Researcher: The target is a phosphopantetheine-binding protein from Actinomycetes: MAQNTEIGENTTSSTSSPDIGARVRDVVGSLVPGGRREVETGDQLTDLGFDSLGTLELAMALETEFDLGEVPEGQAVEMATVGDIEKLVSSLIGPTAAPGPQ

The starting nanobody, numbered sequentially along its chain, is: QVQLQESGGGSVQAGGSLRLSCVASGSTSGILFMDWYRQAPGKQRELVAGIDGRGNTYYGDFVKGRFTISRDNAKNTVYLQMDSLKPEDTAVYYCAALAWRSGRLVEGYWGHGTQVTVSS

Here is the predicted structure of the unmutated complex.
Amino acid sequence: MAQNTEIGENTTSSTSSPDIGARVRDVVGSLVPGGRREVETGDQLTDLGFDSLGTLELAMALETEFDLGEVPEGQAVEMATVGDIEKLVSSLIGPTAAPGPQ
Amino acid sequence: QVQLQESGGGSVQAGGSLRLSCVASGSTSGILFMDWYRQAPGKQRELVAGIDGRGNTYYGDFVKGRFTISRDNAKNTVYLQMDSLKPEDTAVYYCAALAWRSGRLVEGYWGHGTQVTVSS
């Protein structure tokens, strides 16, 4: 009768391989104006309540989380959705770089 | 690398209208957001309105449809049309921009502010 059904679902990370997208969504969600919440790849930053100050804070948090030291000018794409940010961060880290602080 | 210059402030009677302008110059192709903030004496600076690179707009709760932000695609200019002004709208209004910057993701820029005074 006593059931252990809280496994897996209490572990919000369900992967053994790194998921840069999930880490990006966690950072975005932690900085949503009005309080932390879950965000999806398709969410627009303006719908989540980000203005320019909030987006600056988000960018600084992303730089820290992923140790982003330089941003090439060729990466001047729109930062309209969470997915745009996921794609940008993934391109800046590269396939051989370890995610996280370095 | 982005410079912002506000104009259009002044004094107006309650119920009146003003239109603020903010002209961006410098490296304007990388601008992602442009916002208006305001700060009254003794109060914290608060968001009034903003517009992103796709033209999506957002407003502070106190605006209640009285203000409209817009942009001129050709002039790197955003406008704040302020209608039905109240004495509580008296503040310095600041333009802000968020833009791409070489060597980091983004950077924020502020204008010098323009005074709006609404008499009862």
């Amino acid at each position: 009768m006593a059931q252990n059904t809280e496994i897996g679902e209490n572990t919000t990370s369900s992967t053994s391989s790194p998921d840069i997208g999930a880490r990006v969504r966690d950072v975005v969600g932690s900085l949503v104006p009005g309080g932390r919440r879950e965000v999806e790849t398709g969410d627009q930053l303006t719908d989540l309540g980000f203005d320019s100050l909030g987006t600056l804070e988000l960018a600084m948090a992303l730089e820290t989380e992923f140790d982003l030291g330089e941003v090439p000018e060729g990466q001047a794409v729109e930062m309209a959705t969470v997915g745009d940010i996921e794609k940008l961060v993934s391109s800046l880290i590269g396939p051989t770089a370890a995610p996280g602080p370095q | 690398q982005v410079q912002l210059q506000e104009s259009g402030g002044g004094s107006v009677q309650a119920g009146g209208s003003l239109r603020l302008s903010c002209v961006a110059s410098g490296s304007t192709s990388g601008i992602l957001f442009m916002d208006w903030y305001r700060q009254a004496p003794g109060k914290q600076r608060e968001l009034v309105a903003g517009i992103d690179g796709r033209g999506n707009t957002y407003y502070g709760d106190f605006v209640k449809g009285r203000f409209t932000i817009s942009r001129d695609n050709a002039k790197n200019t955003v406008y704040l049309q302020m209608d039905s002004l109240k004495p509580e709208d008296t503040a310095v209004y600041y333009c802000a921009a968020l833009a791409w910057r070489s060597g980091r993701l983004v950077e924020g820029y502020w204008g010098h502010g323009t005074q709006v005074t609404v008499s009862s």

Modeller: The structures and outcomes here come from a structural model, so they are plausible predictions that have not been verified by measurement.

Researcher: The binder's N56, in CDR2, hydrogen-bonds to the target's Q44. What is the verdict on N56P: tighter, looser or the same binding?

Modeller: Looser, by prediction, so the starting design remains the current lead. The mutant has no reliable pose. Proline lacks the amide that reaches the target's Q44 and also restricts the backbone, and either could matter.

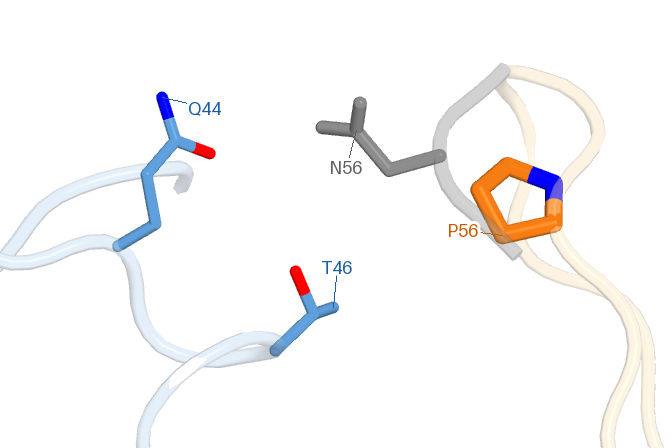
N56P beside the target's Q44 and T46, with the old side chain in gray, the new one in orange and target residues in blue. In every panel, a dashed line is a polar contact in that particular model; the text counts only contacts that most of the models share.

Researcher: Take D35N, N56Y and A96D together. The binder's D35, in CDR1, hydrogen-bonds to the side chain and backbone of the target's S52. Its A96, in CDR3, grazes that serine, and its N56 bonds to the target's Q44. Does this mutant sacrifice binding strength?

Modeller: Yes, predicted strength falls, and its placement on the target is uncertain. It alters two hydrogen-bonding residues and puts a charge where a small alanine sat, so no single change can take the blame.

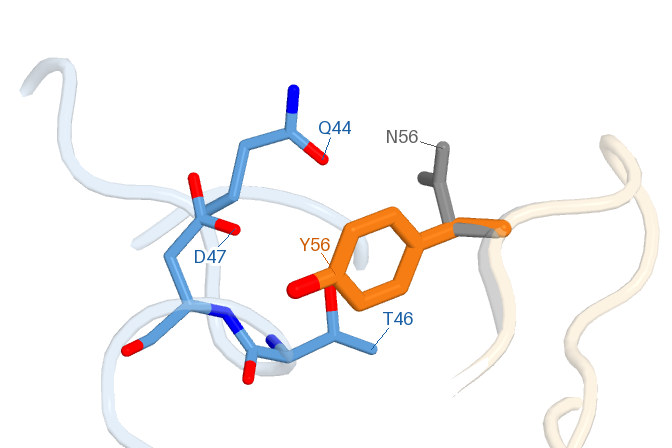
N56Y, with the mutant laid onto the earlier pose, near the target's Q44, T46 and D47.

Researcher: The binder's Y58, in CDR2, rests against the target's T46 and D51. How would you describe the impact of Y58R on binding?

Modeller: Negligible, most likely, and the current lead stays. Arginine keeps the contact with the target's T46 and reaches its G49, hydrogen-bonding to the backbone there. The binder's Y37 gains contacts with the target's D51 and L53, while its F33 and L98 leave the target's S52. These gains and losses may cancel.

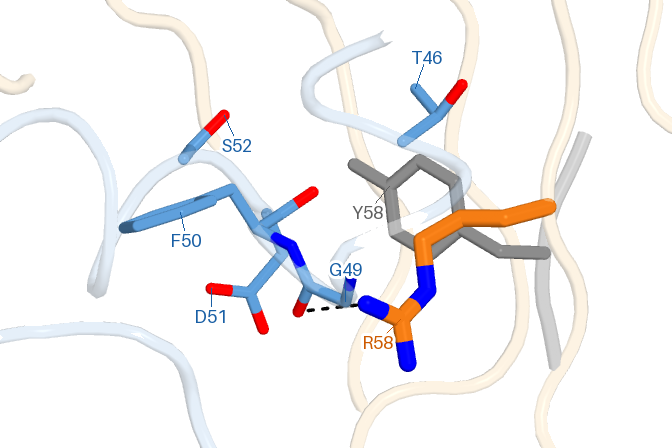
Y58R with the target's T46, G49, F50, D51 and S52.

Researcher: Also in CDR2, R54 forms salt bridges with the target's E78 and D84 and touches its A80. Would R54L hurt how this binder sticks?

Modeller: No, likely no real effect, though the mutant's pose is too uncertain to read. Leucine cannot form salt bridges, so they may contribute little, as is common for charge pairs exposed to water. The arginine is kept.

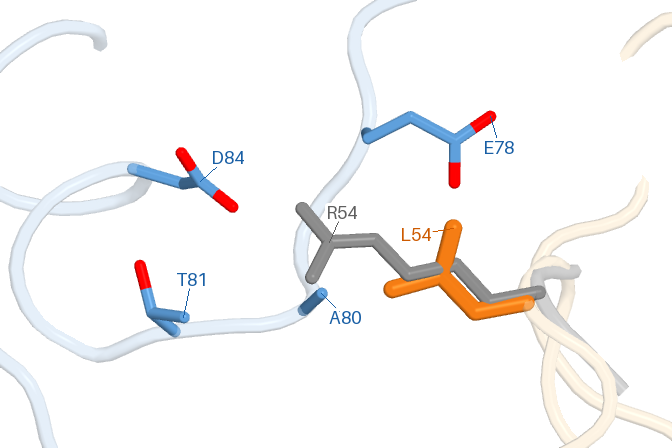
R54L near the target's E78, A80, T81 and D84.

Researcher: The binder's D52, in CDR2, only brushes the target's T46. Is the binder improved by D52F?

Modeller: It appears not; predicted binding worsens, and no dependable pose emerges. A large hydrophobic ring may not fit where a short polar side chain sat.

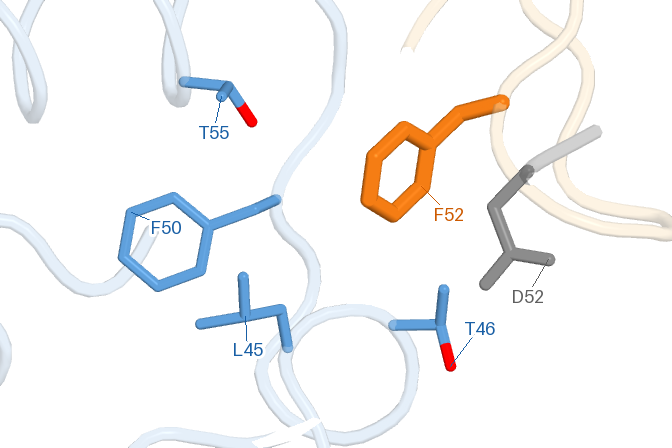
D52F with the target's L45, T46, F50 and T55.

Researcher: In CDR3, G108 has slight contact with the target's L56. What does G108F do to binding?

Modeller: It strengthens predicted binding, and this mutant becomes the current lead. The ring lies against S52 and L56 on a target helix, although the binder's W100 loses the target's A76. Glycine has no side chain, so phenylalanine probably covers greasy surface that was left bare.

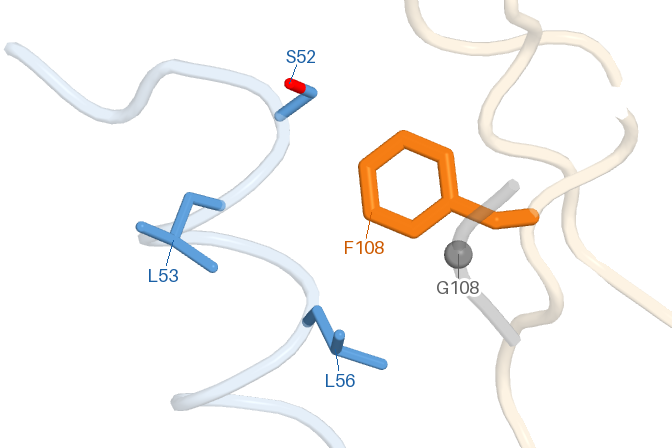
G108F with the target's S52, L53 and L56.

Researcher: The binder's S102, in CDR3, sits against the target's E73. Is binding tighter, looser or the same with S102G?

Modeller: About the same in the model, so the current lead keeps serine. Glycine gives up the target's E73 and just skims its V71, which suggests the serine contact is worth little.

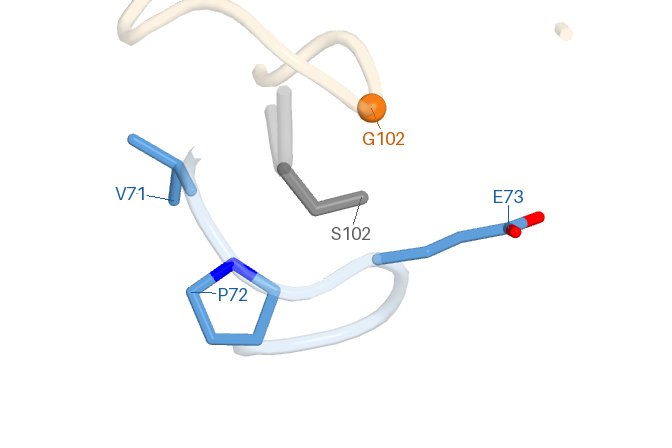
S102G near the target's V71, P72 and E73.

Researcher: Now combine S102G with L105V and E107G, all in CDR3. Besides that serine's contact, the binder's L105 lies against the target's A59, E63, L68 and V71, and its backbone bonds to E63. The binder's E107 has no lasting contact. Is binding strength sacrificed?

Modeller: No, predicted strength improves greatly, and all three changes enter the current lead. The new residues themselves hardly meet the target, and the binder's F108 loses the target's L56. But the binder's W100 gains the target's A59, L62 and L68, two of which the leucine used to touch.

A smaller residue at 105 and two flexible glycines may let the loop seat its tryptophan better. Removing a glutamate could also ease repulsion from this acidic target. S102G did little alone, and the other two changes are not separated, so the credit belongs to the combination.

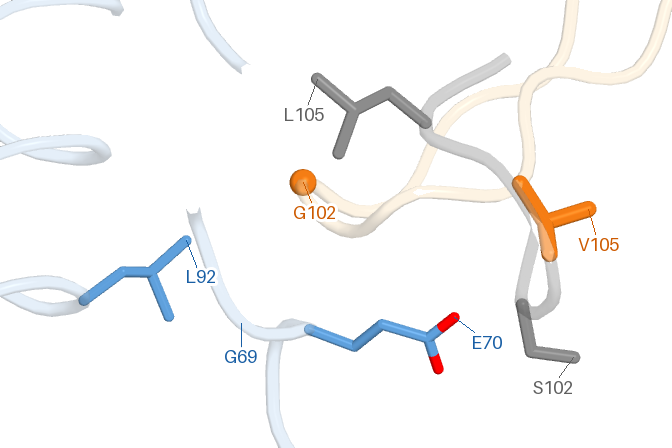
L105V and S102G, with the old binder laid onto the new pose, near the target's G69, E70 and L92.

Researcher: That CDR3 tryptophan now contacts the target's A59, L62, L68, M79 and L88. What is the impact of W100F?

Modeller: Negative, most likely. Of those partners phenylalanine keeps only L88, adding the target's V71 and V77. The binder's R101 also loses hydrogen bonds to the backbone of the target's P72 and Q75. The smaller ring probably cannot span this hydrophobic pocket as tryptophan does.

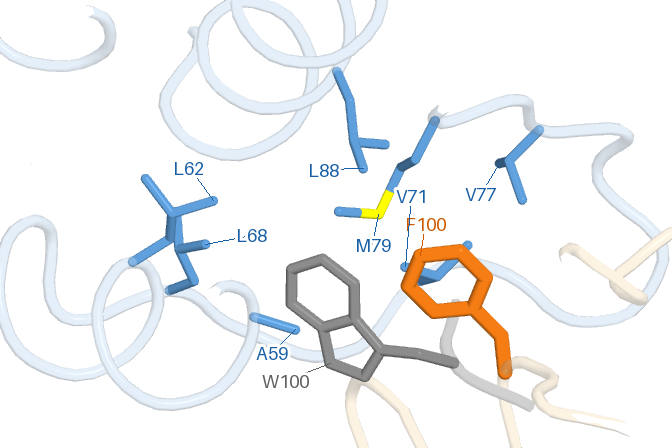
W100F among the target's A59, L62, L68, V71, V77, M79 and L88.

Researcher: The binder's I31, in CDR1, makes no persistent contact with the target. Would I31F hurt binding?

Modeller: Yes, it is predicted to hurt. Phenylalanine doesn't reach the target either, so direct contacts offer no explanation. The effect may be indirect: the binder's W100 trades the target's L62 and L68 for V77, and its G103 loses a backbone bond to the target's G69.

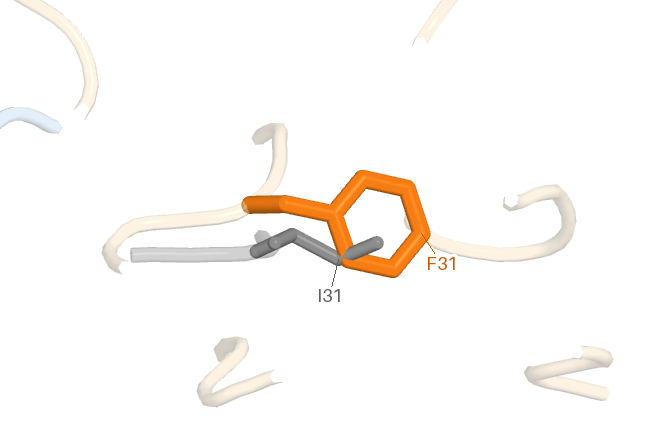
I31F, with no target residue close enough to be drawn.

Researcher: In the current lead, CDR2's N56 bonds to the target's Q44 and leans on its T46. Is the binder improved by N56T?

Modeller: It appears not; predicted binding becomes far worse. Threonine holds on to the target's T46 but loses the bond to Q44, while the binder's W100 moves from the target's L62 to E63. Threonine is polar too, but its hydroxyl probably lacks the amide's reach. Proline's result also fits a need for asparagine here.

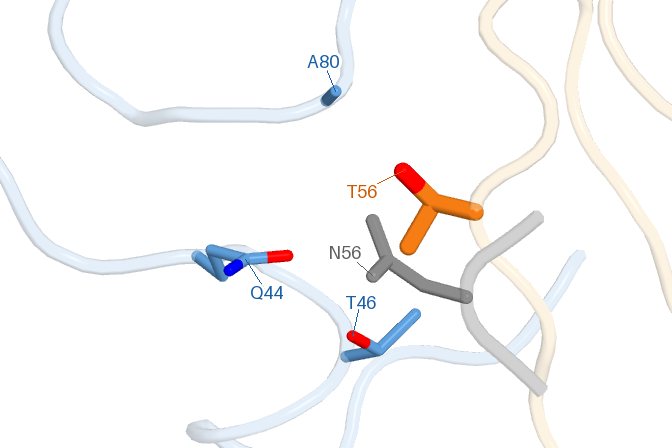
N56T with the target's Q44, T46 and A80.

Researcher: CDR3's G102 lightly touches the target's G69, E70 and L92. What does G102F do to binding?

Modeller: It weakens predicted binding. The ring meets the target's A59, E63, L68, V71, M79, L88 and L92, and the residue makes backbone bonds to the target's E70 and V71. However, the binder's W100 loses the target's L68, its R101 loses a backbone bond to V71, and its R104 leaves E63. The ring may compete for the tryptophan's pocket and distort the loop, so more contacts need not mean a better design.

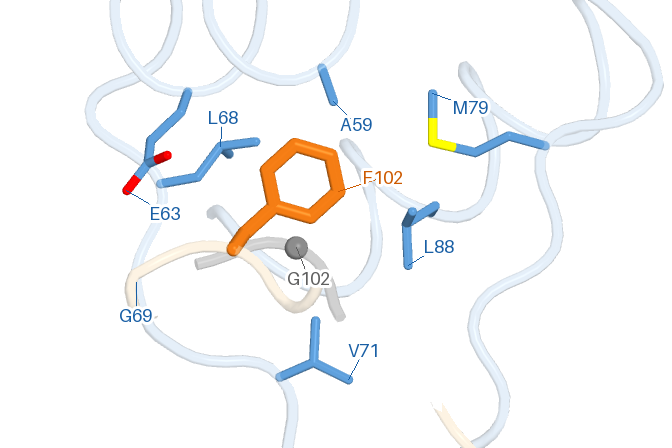
G102F among the target's A59, E63, L68, G69, V71, M79 and L88.

Researcher: From the same lightly touching glycine, what is the verdict on G102T?

Modeller: Looser, the model says. Threonine only grazes the target's E70. The binder's W100 exchanges the target's A59 and L62 for V71, and its R101 again loses the backbone bond to V71. Since serine matched glycine in an earlier lead, the loop seems to tolerate small residues here but not branched or bulky ones.

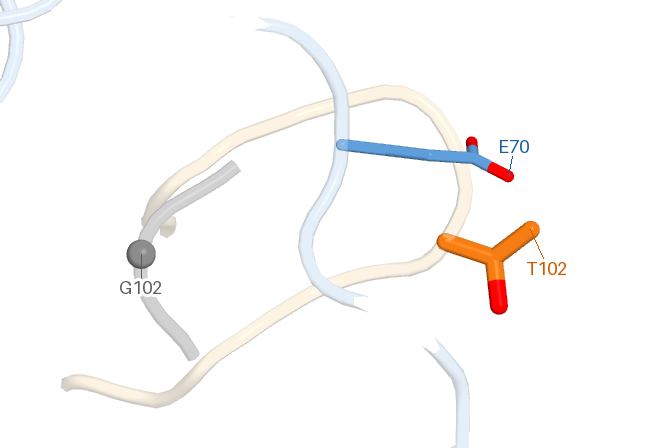
G102T, with the old binder laid onto the new pose, near the target's E70.

Researcher: CDR2's D52 now skims the target's T46 and A80. Does D52N sacrifice binding strength?

Modeller: No, predicted strength is preserved, and the current lead is unchanged. Asparagine makes the same faint contacts, with some reshuffling around CDR3. Set beside D52F, this suggests that small size or polarity matters here more than charge.

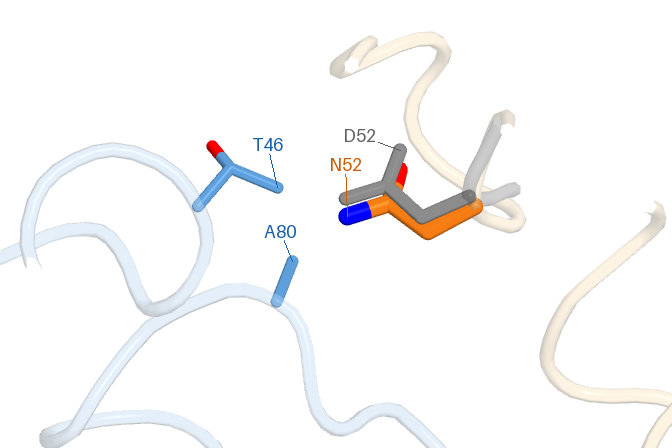
D52N beside the target's T46 and A80.

Researcher: CDR3's G103 shares a backbone hydrogen bond with the target's G69. How would you describe the impact of G103T?

Modeller: Probably negative. The residue's backbone bonds to the target's E63 instead, the binder's R104 loses that glutamate, and its W100 swaps the target's L62 for V77. Glycine can adopt backbone angles that threonine disfavors, and this turn may need them.

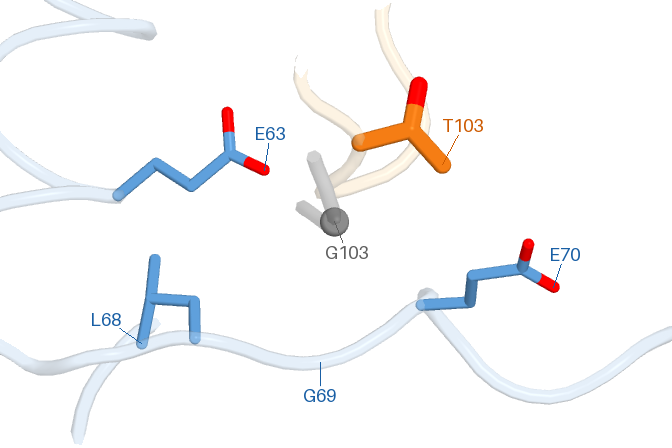
G103T with the target's E63, L68, G69 and E70.

Researcher: CDR3's V106 rests on the target's L56. Would V106P hurt how the binder sticks?

Modeller: No, it should help, according to the prediction, and it joins the current lead. Proline covers both L56 and A59 of the target, and the pose shifts. The binder's Q1 and S27 reach the target's E73, and its G30 makes a backbone bond to the target's G74, while its W100 gives up the target's A59, L62 and L68. Proline may stiffen the loop in a favorable shape, though with so much moving the cause is uncertain.

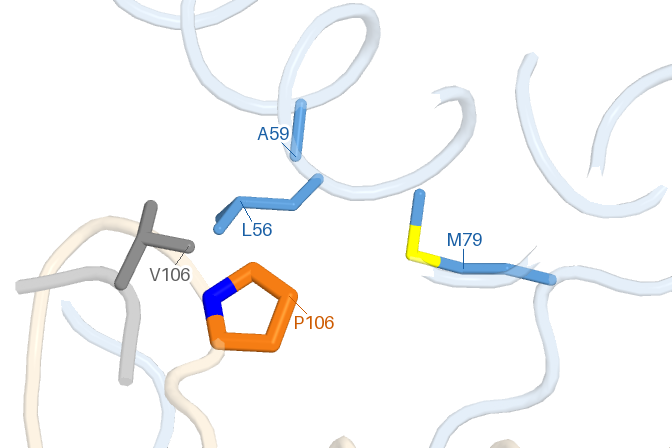
V106P with the target's L56, A59 and M79.

Researcher: Which design comes out best overall?

Modeller: The one carrying S102G, L105V, V106P, E107G and G108F. It is predicted to bind far better than the starting nanobody, with a confidently modelled interface. Its sequence is: QVQLQESGGGSVQAGGSLRLSCVASGSTSGILFMDWYRQAPGKQRELVAGIDGRGNTYYGDFVKGRFTISRDNAKNTVYLQMDSLKPEDTAVYYCAALAWRGGRVPGFYWGHGTQVTVSS

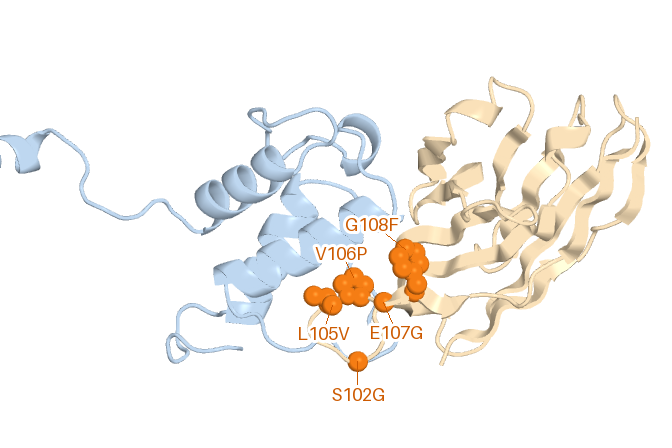
The whole final complex, with the target in pale blue, the binder in pale orange and side chains that differ from the start as orange spheres.

Researcher: What does this target want from a binder?

Modeller: The predictions favor hydrophobic cover along the target's helix from S52 to M60, supplied by the binder's F33, L98, V105, P106 and F108. Among these, an aromatic ring at 108 and proline at 106 each help as single changes. Tryptophan is preferred at binder position 100, where it ends up against the target's V71, V77, M79 and L88. Glycines suit 102 and 103, whose backbones bond to the target's V71 in the final pose.

On the polar side, the predictions favor asparagine at binder position 56 for the target's Q44, and a small polar residue at 52. The binder's D35 bonds to the target's S52 and its R104 pairs with the target's E63 and D67, though neither is tested alone. Positions 54 and 58 look more tolerant.

The predictions argue against replacing the binder's N56, shrinking its W100, placing phenylalanine at 31 or 52, or crowding the turn at 102 and 103 with branched or bulky side chains.